A tryptophan on one of the target's helices stands out at this site, sharing the surface with a tyrosine, a methionine and several charged side chains. The target is region 2 of sigma-70 from Streptococcus, and the binder is a helical miniprotein of 90 residues.

Target sequence: MSANRDDYYKKEYERIVNRFIWNISIYGSMSDCYDACYQEAVDEIEKLYEKAYGSEDITSGLRNWALNTIKRYYLMNKKKVSEWVS

Starting binder sequence: PTEEEKKILKEIEKKKAELRALMKELMKREKARSKEWDDVIEENSKYDLTDEQDQEKQLEFLKKVDPKAEKMLKRYTELGKEIKELRKKL

Predicted starting complex, target first:
């Protein structure tokens, strides 16, 4: 039960992060669009956490990993986007 | 700014507004096909694709399942290029 639940949430958080990375490759040419992709990913992560609430702490770690990963990716690429679109 | 520069800036803002509207609709359509998109992304994440290769795969997928979205994405890309060209005139 918990092993299957943990694997499910691991895959779901990874899916959200992967979609964010893909979406910024497509829409990242403008600052407003880049920020919208980031906010959409944050919203999906928080909604998944709300659904996942339970007695086990694995989903909190996965949430923190996902938020940190998209933030790192967002900050890494923000300078590049600013230089291209202004 | 000169009158020519004012005209160029106004055109840029008009194109930015169109670009934002296209993105909003494209993301709405993406959500409506969420599982299909997740499958495409998962399959393509197995390869180290460049941003251009990712866009090509997205266009190939859209041509099959949502041709209107394919046209919208092409227009999105062209708007980005048009804005860059207009900025060079400033």
């Amino acid at each position: 039960m918990s092993a299957n639940r943990d694997d499910y949430y691991k895959k779901e958080y990874e899916r959200i992060v992967n979609r964010f990375i893909w979406n910024i490759s497509i829409y990242g040419s403008m600052s407003d669009c880049y920020d919208a992709c980031y906010q959409e990913a944050v919203d999906e992560i928080e909604k998944l956490y709300e659904k996942a609430y339970g007695s086990e702490d694995i989903t909190s770690g996965l949430r923190n990993w996902a938020l940190n990963t998209i933030k790192r990716y967002y900050l890494m690429n923000k300078k590049k986007v600013s230089e291209w679109v202004s | 700014p000169t009158e020519e520069e004012k005209k160029i800036l106004k055109e840029i803002e008009k194109k930015k507004a169109e670009l934002r509207a296209l993105m909003k609709e494209l993301m709405k359509r993406e959500k409506a096909r969420s599982k299909e998109w997740d499958d495409v992304i998962e399959e393509n994440s197995k390869y180290d694709l460049t941003d251009e290769q990712d866009q090509e795969k997205q266009l190939e997928f859209l041509k099959k399942v949502d041709p209107k979205a394919e046209k919208m994405l092409k227009r999105y890309t062209e708007l980005g290029k048009e804005i860059k060209e207009l900025r060079k005139k400033l």

Binding has not been measured, and every structure and effect described here comes from a model that predicts structures. Each step makes one or more substitutions in the parent, the best design so far.

What does Y76->M/I83->M/R87->V do in the binder's third helix? It ranks worse, and the parent stays. The parent's Y76 lies against target Y27 and C33 and hydrogen-bonds to the Y27 backbone, its R87 bonds to the backbone of target V85, and its I83 grazes target M30. Methionine and valine side chains cannot donate those bonds, which may matter, but the variant cannot be placed reliably on the target.

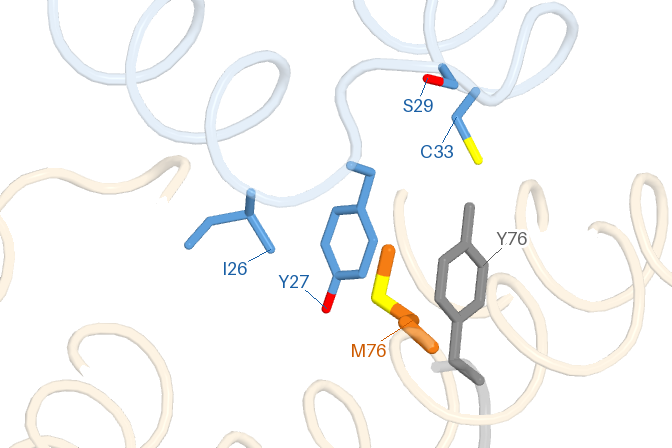
Y76->M, with the old side chain in gray, the new one in orange, and target I26, Y27, S29 and C33 in blue. Each close-up shows one of several predicted models, with close polar atoms joined by dashes; only those that persist from model to model count as bonds in the text.

How does reversing a charge with E30->R fare? Computed binding goes down. Binder E30 hydrogen-bonds to target N23, while the arginine variant has no dependable placement. Repulsion from nearby target R19 is one possible reason.

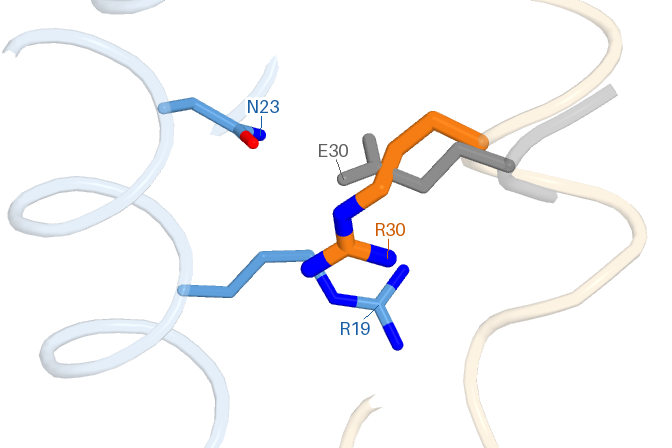
E30->R overlaid on the parent's pose, beside target R19 and N23.

What about L26->P/K31->Q/Q58->N? This step comes out behind in the prediction. In the parent, L26 rests on target Y27, K31 forms a salt bridge with target E40, and Q58 meets target I26. The new contacts are uncertain. Proline tends to disrupt a helix, though the lost charge or the shorter asparagine could also contribute.

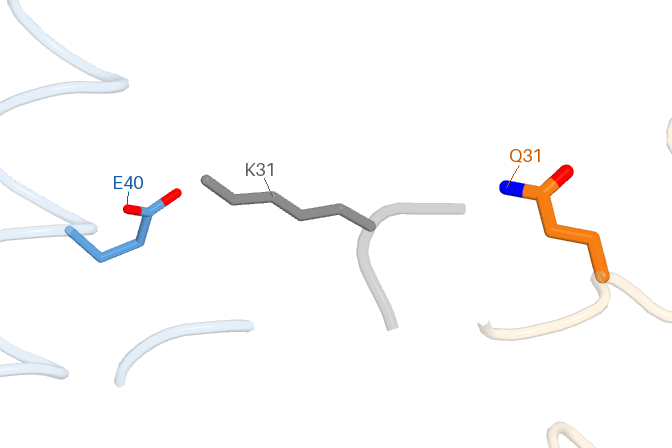
K31->Q overlaid on the parent's pose, beside target E40.

What happens when a side chain grows, as in L19->W? The substitution is predicted to weaken binding, so the starting design remains the parent. Binder L19 sits against target M30. Tryptophan may be too bulky there, but the modelled complex is too uncertain to confirm it.

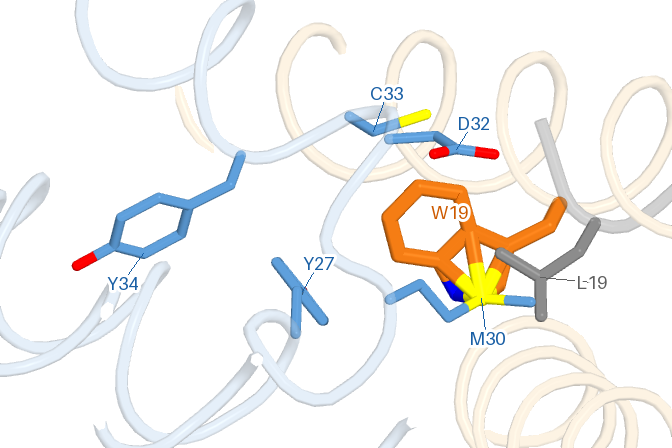
L19->W among target Y27, M30, D32, C33 and Y34.

What follows from M27->K? It ranks better and becomes the parent. Binder M27 touches both Y27 and E40 of the target, and lysine keeps the tyrosine contact while making a salt bridge with the glutamate. A hydrocarbon stem with a positive tip plausibly suits a ring beside an acid. Elsewhere, binder E30 trades its bond to target N23 for a salt bridge with R19, and binder W37 gains contact with target W22.

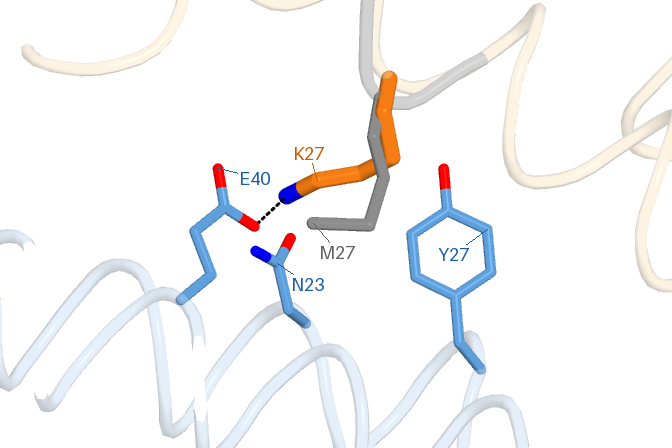
M27->K with target N23, Y27 and E40.

And D54->I, in the second helix? Computed binding goes up, and the substitution is kept. Binder D54 contacts target W22, whereas isoleucine reaches W22, S25 and I26. This largely nonpolar patch probably prefers hydrocarbon to a carboxylate that must shed water. Among other shifts, binder V40 meets target W22 as binder Q58 leaves it, and binder E30 moves from target R19 to a hydrogen bond with Y27.

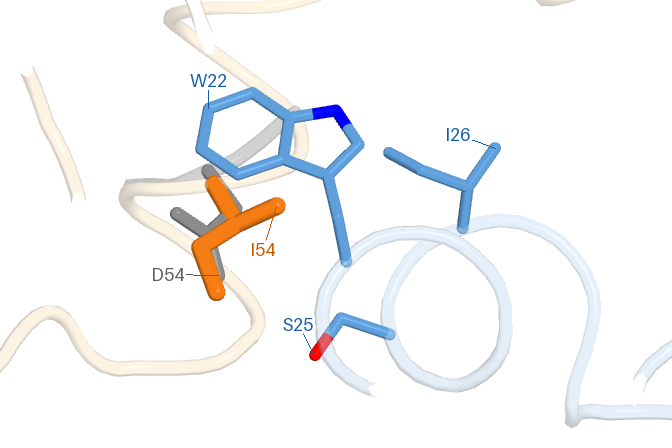
D54->I with target W22, S25 and I26.

Where does shrinking a side chain with W37->L lead? The variant comes out ahead in the prediction and is carried forward. Binder W37 spans target R19, W22 and N23, while leucine touches only R19. The contacts alone do not explain the gain, although leucine may fit more easily beside the target's tryptophan.

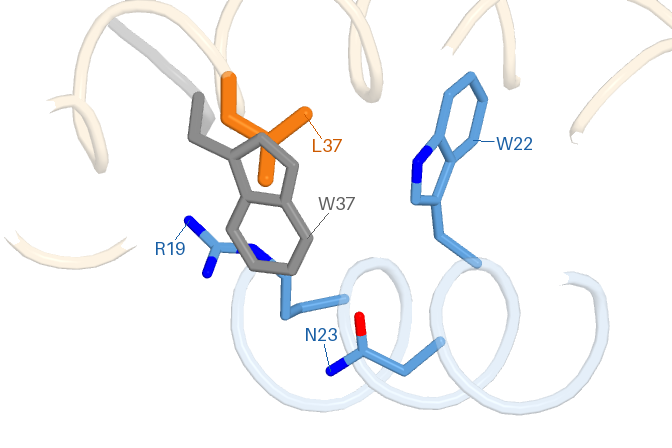
W37->L with target R19, W22 and N23.

How does I41->F compare? It is inferior by the score. Binder I41 nestles against target N18, R19 and W22. Phenylalanine loses N18, and binder S34 loses its hydrogen bonds to target R19, suggesting that the ring disturbs the seating of this stretch of helix.

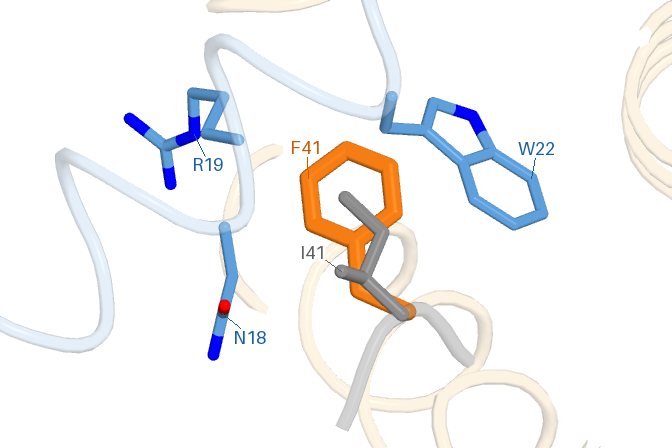
I41->F with target N18, R19 and W22.

What comes of L19->Y/E30->I/I41->W? It ranks far worse, with no trustworthy placement on the target. The parent's E30 only brushes target N23 and Y27, but its L19 and I41 lie against target M30 and the W22 patch, respectively. Aromatic rings have already fared poorly at both positions, so crowding is a reasonable guess, though the effects cannot be separated.

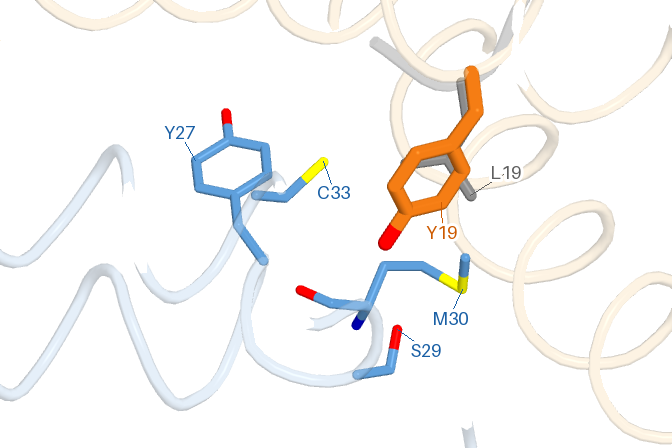
L19->Y overlaid on the parent's pose, near target Y27, S29, M30 and C33.

And I41->F/D51->N/R87->K? Computed binding goes down sharply. Binder F41 again misses target N18, and binder S34 loses a bond to target R19. Binder N51 keeps the hydrogen bond to target S25 but lacks the aspartate's salt bridge to K80, while position 87 exchanges contact with target V85 for a bond to the W84 backbone. The drop exceeds that of I41->F alone, perhaps because of the missing charge pair.

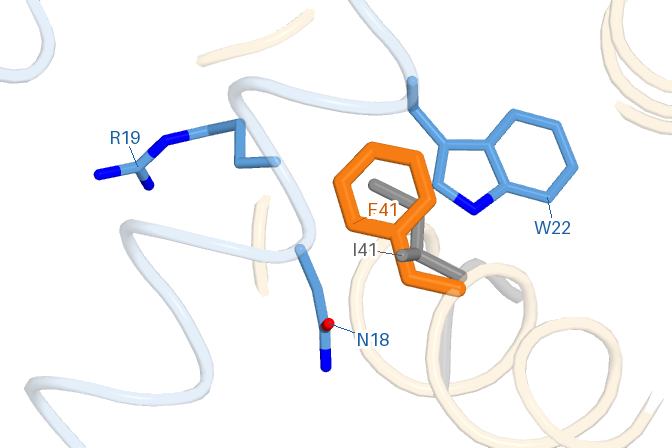
I41->F beside target N18, R19 and W22.

What does L19->M/M23->F/L26->V do along the first helix? It is predicted to strengthen binding and gives the new parent. Binder M19 keeps the contact with target M30, and F23 extends the old methionine's reach from target Y27 and C33 to A36 and C37. Binder V26 largely withdraws from target Y27, which binder L73 now touches. The phenyl ring's broad nonpolar fit is an appealing explanation, but it is never tested alone.

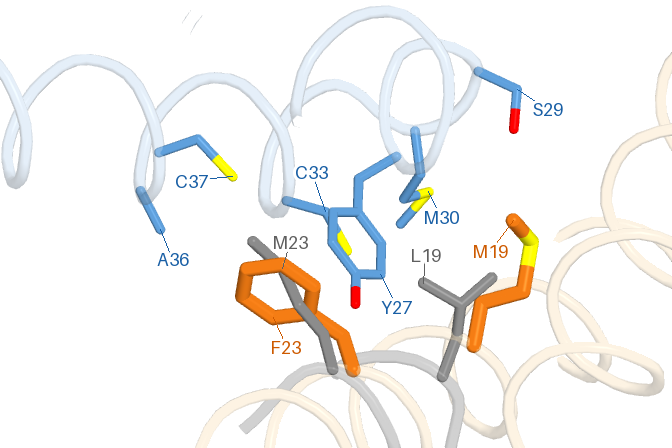
M23->F and L19->M with target Y27, M30, C33, A36 and C37.

How does R20->M/V26->W/Q55->W turn out? It ranks worse. Binder W26 gains packing and a hydrogen bond at target Y27, but binder K27 and E30 lose their contacts with that ring. Binder M20 touches target M30, D32 and C33 without the arginine's salt bridge to D32. Binder W55 gives up the glutamine's bond to the target S25 backbone and scarcely reaches I26. The polar losses may outweigh the added packing.

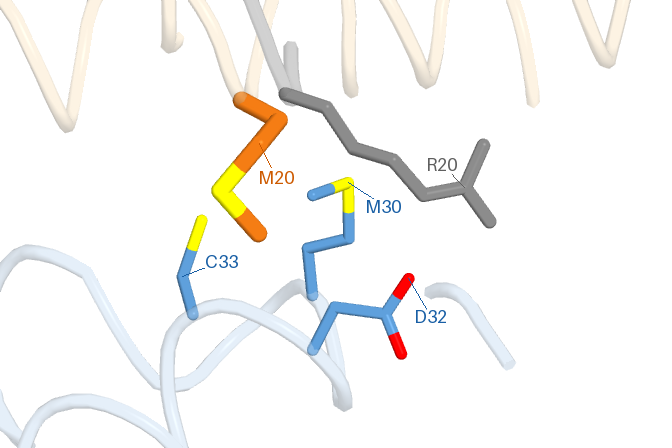
R20->M with target M30, D32 and C33.

What is the effect of I41->W/N44->M/K84->V? The variant falls behind in the prediction. Binder W41 stays on target R19 and W22 and bonds to N18 through its own backbone, but binder S34 and L37 let go of R19. Binder M44 meets target W22 as the asparagine does, while V84 loses most of the lysine's contact with target W84. The disturbance at R19 echoes I41->F, again suggesting too much bulk at position 41.

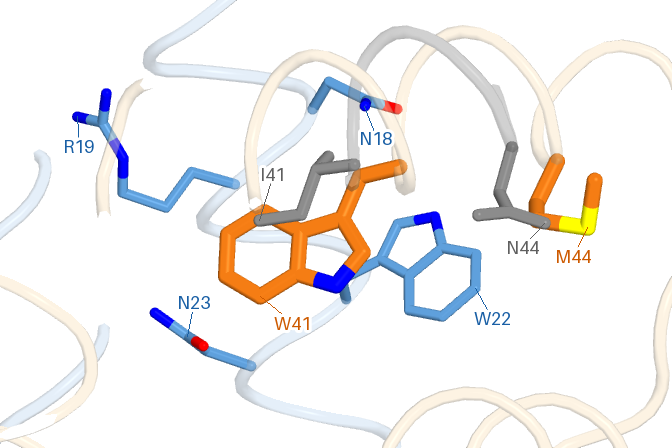
I41->W and N44->M with target N18, R19, W22 and N23.

Where does K27->H/Q58->M/L73->Y land? It ranks about level, so the parent stays. Binder H27 replaces the salt bridge to target E40 with a hydrogen bond, and binder K31 takes up the charge pairing. Binder M58 lies against target W22 in place of the glutamine's hydrogen bond, and Y73 adds a bond to the target I26 backbone. With binder N44 and I54 losing some packing, gains and losses appear to cancel.

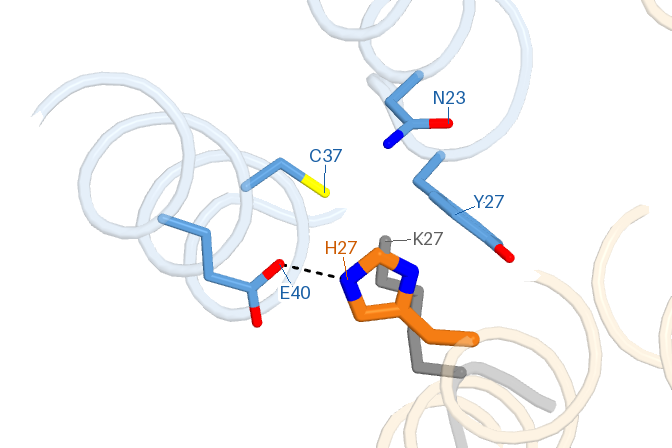
K27->H with target N23, Y27, C37 and E40.

What about V26->L/E30->S/G80->D? Computed binding is essentially unchanged, and the step is not kept. Binder L26 regains target Y27 and D80 bonds to target S29, but S30 lacks the glutamate's bond to Y27. Binder K27 and L73 also slip off that tyrosine, and I54 off target I26. Glutamate at position 30 thus seems replaceable, at least in this company.

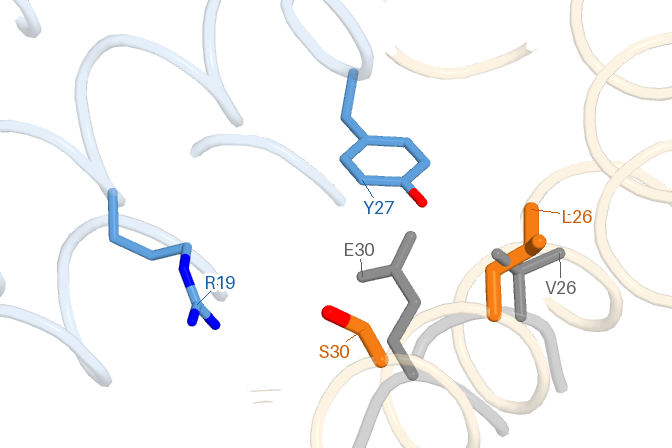
E30->S and V26->L with target R19 and Y27.

How does R20->K/F23->Y/S45->Y fare? By the score it is inferior to the parent. Binder K20 retains the positive charge and the contact with target M30, yet loses the salt bridge to D32. Binder Y23 touches the same residues as phenylalanine, and Y45 settles against target N18, which serine only grazes. The lost bridge, or a hydroxyl in nonpolar surroundings, could account for the decline.

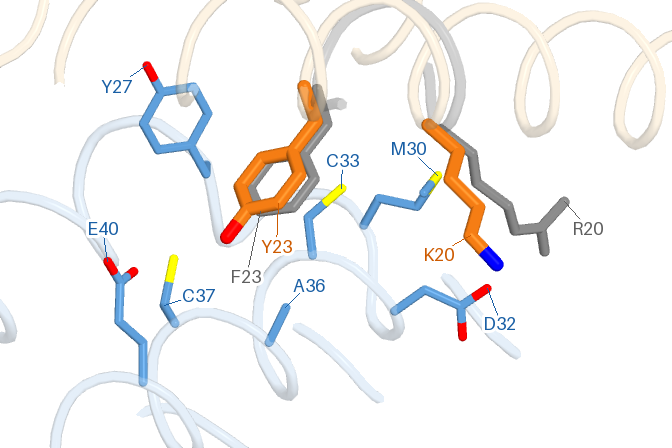
F23->Y and R20->K with target Y27, M30, D32, C33, A36 and C37.

The best design overall carries L19->M/M23->F/L26->V/M27->K/W37->L/D54->I. It ranks far better than the start, and its interface is predicted with confidence.

Final binder sequence: PTEEEKKILKEIEKKKAEMRALFKEVKKREKARSKELDDVIEENSKYDLTDEQIQEKQLEFLKKVDPKAEKMLKRYTELGKEIKELRKKL

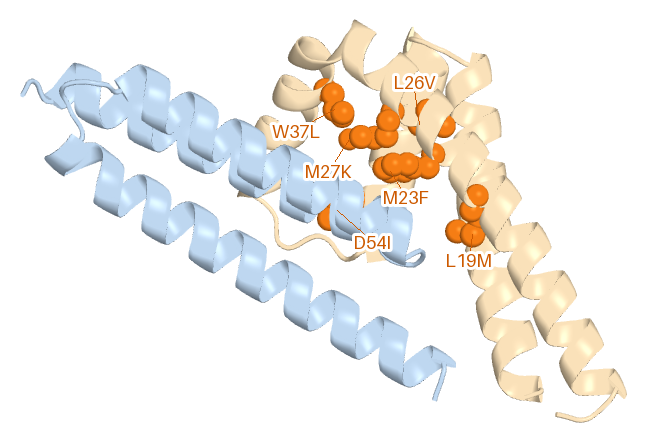
The final complex, with the target in pale blue, the binder in pale orange, and side chains that differ from the start as orange spheres.

What, then, does this target want from a binder? The predictions favor aliphatic side chains of moderate size around target W22 and R19, supplied by binder L37, V40, I41 and I54. Around target Y27 and C33 they accommodate rings, binder F23 and Y76, with K27 lying along the target tyrosine to reach E40. Against target M30, they favor leucine or methionine at binder position 19.

The favored designs also keep their polar partners: binder R20 with target D32, binder D38 with target R15 and R19, binder S34 with target R19, and binder D51 with target S25 and K80, though none is tested alone. The predictions argue against aromatic bulk at binder positions 19, 37 and 41, aspartate at 54 and arginine at 30, and more tentatively against proline within the first helix or extra packing bought at the cost of a salt bridge.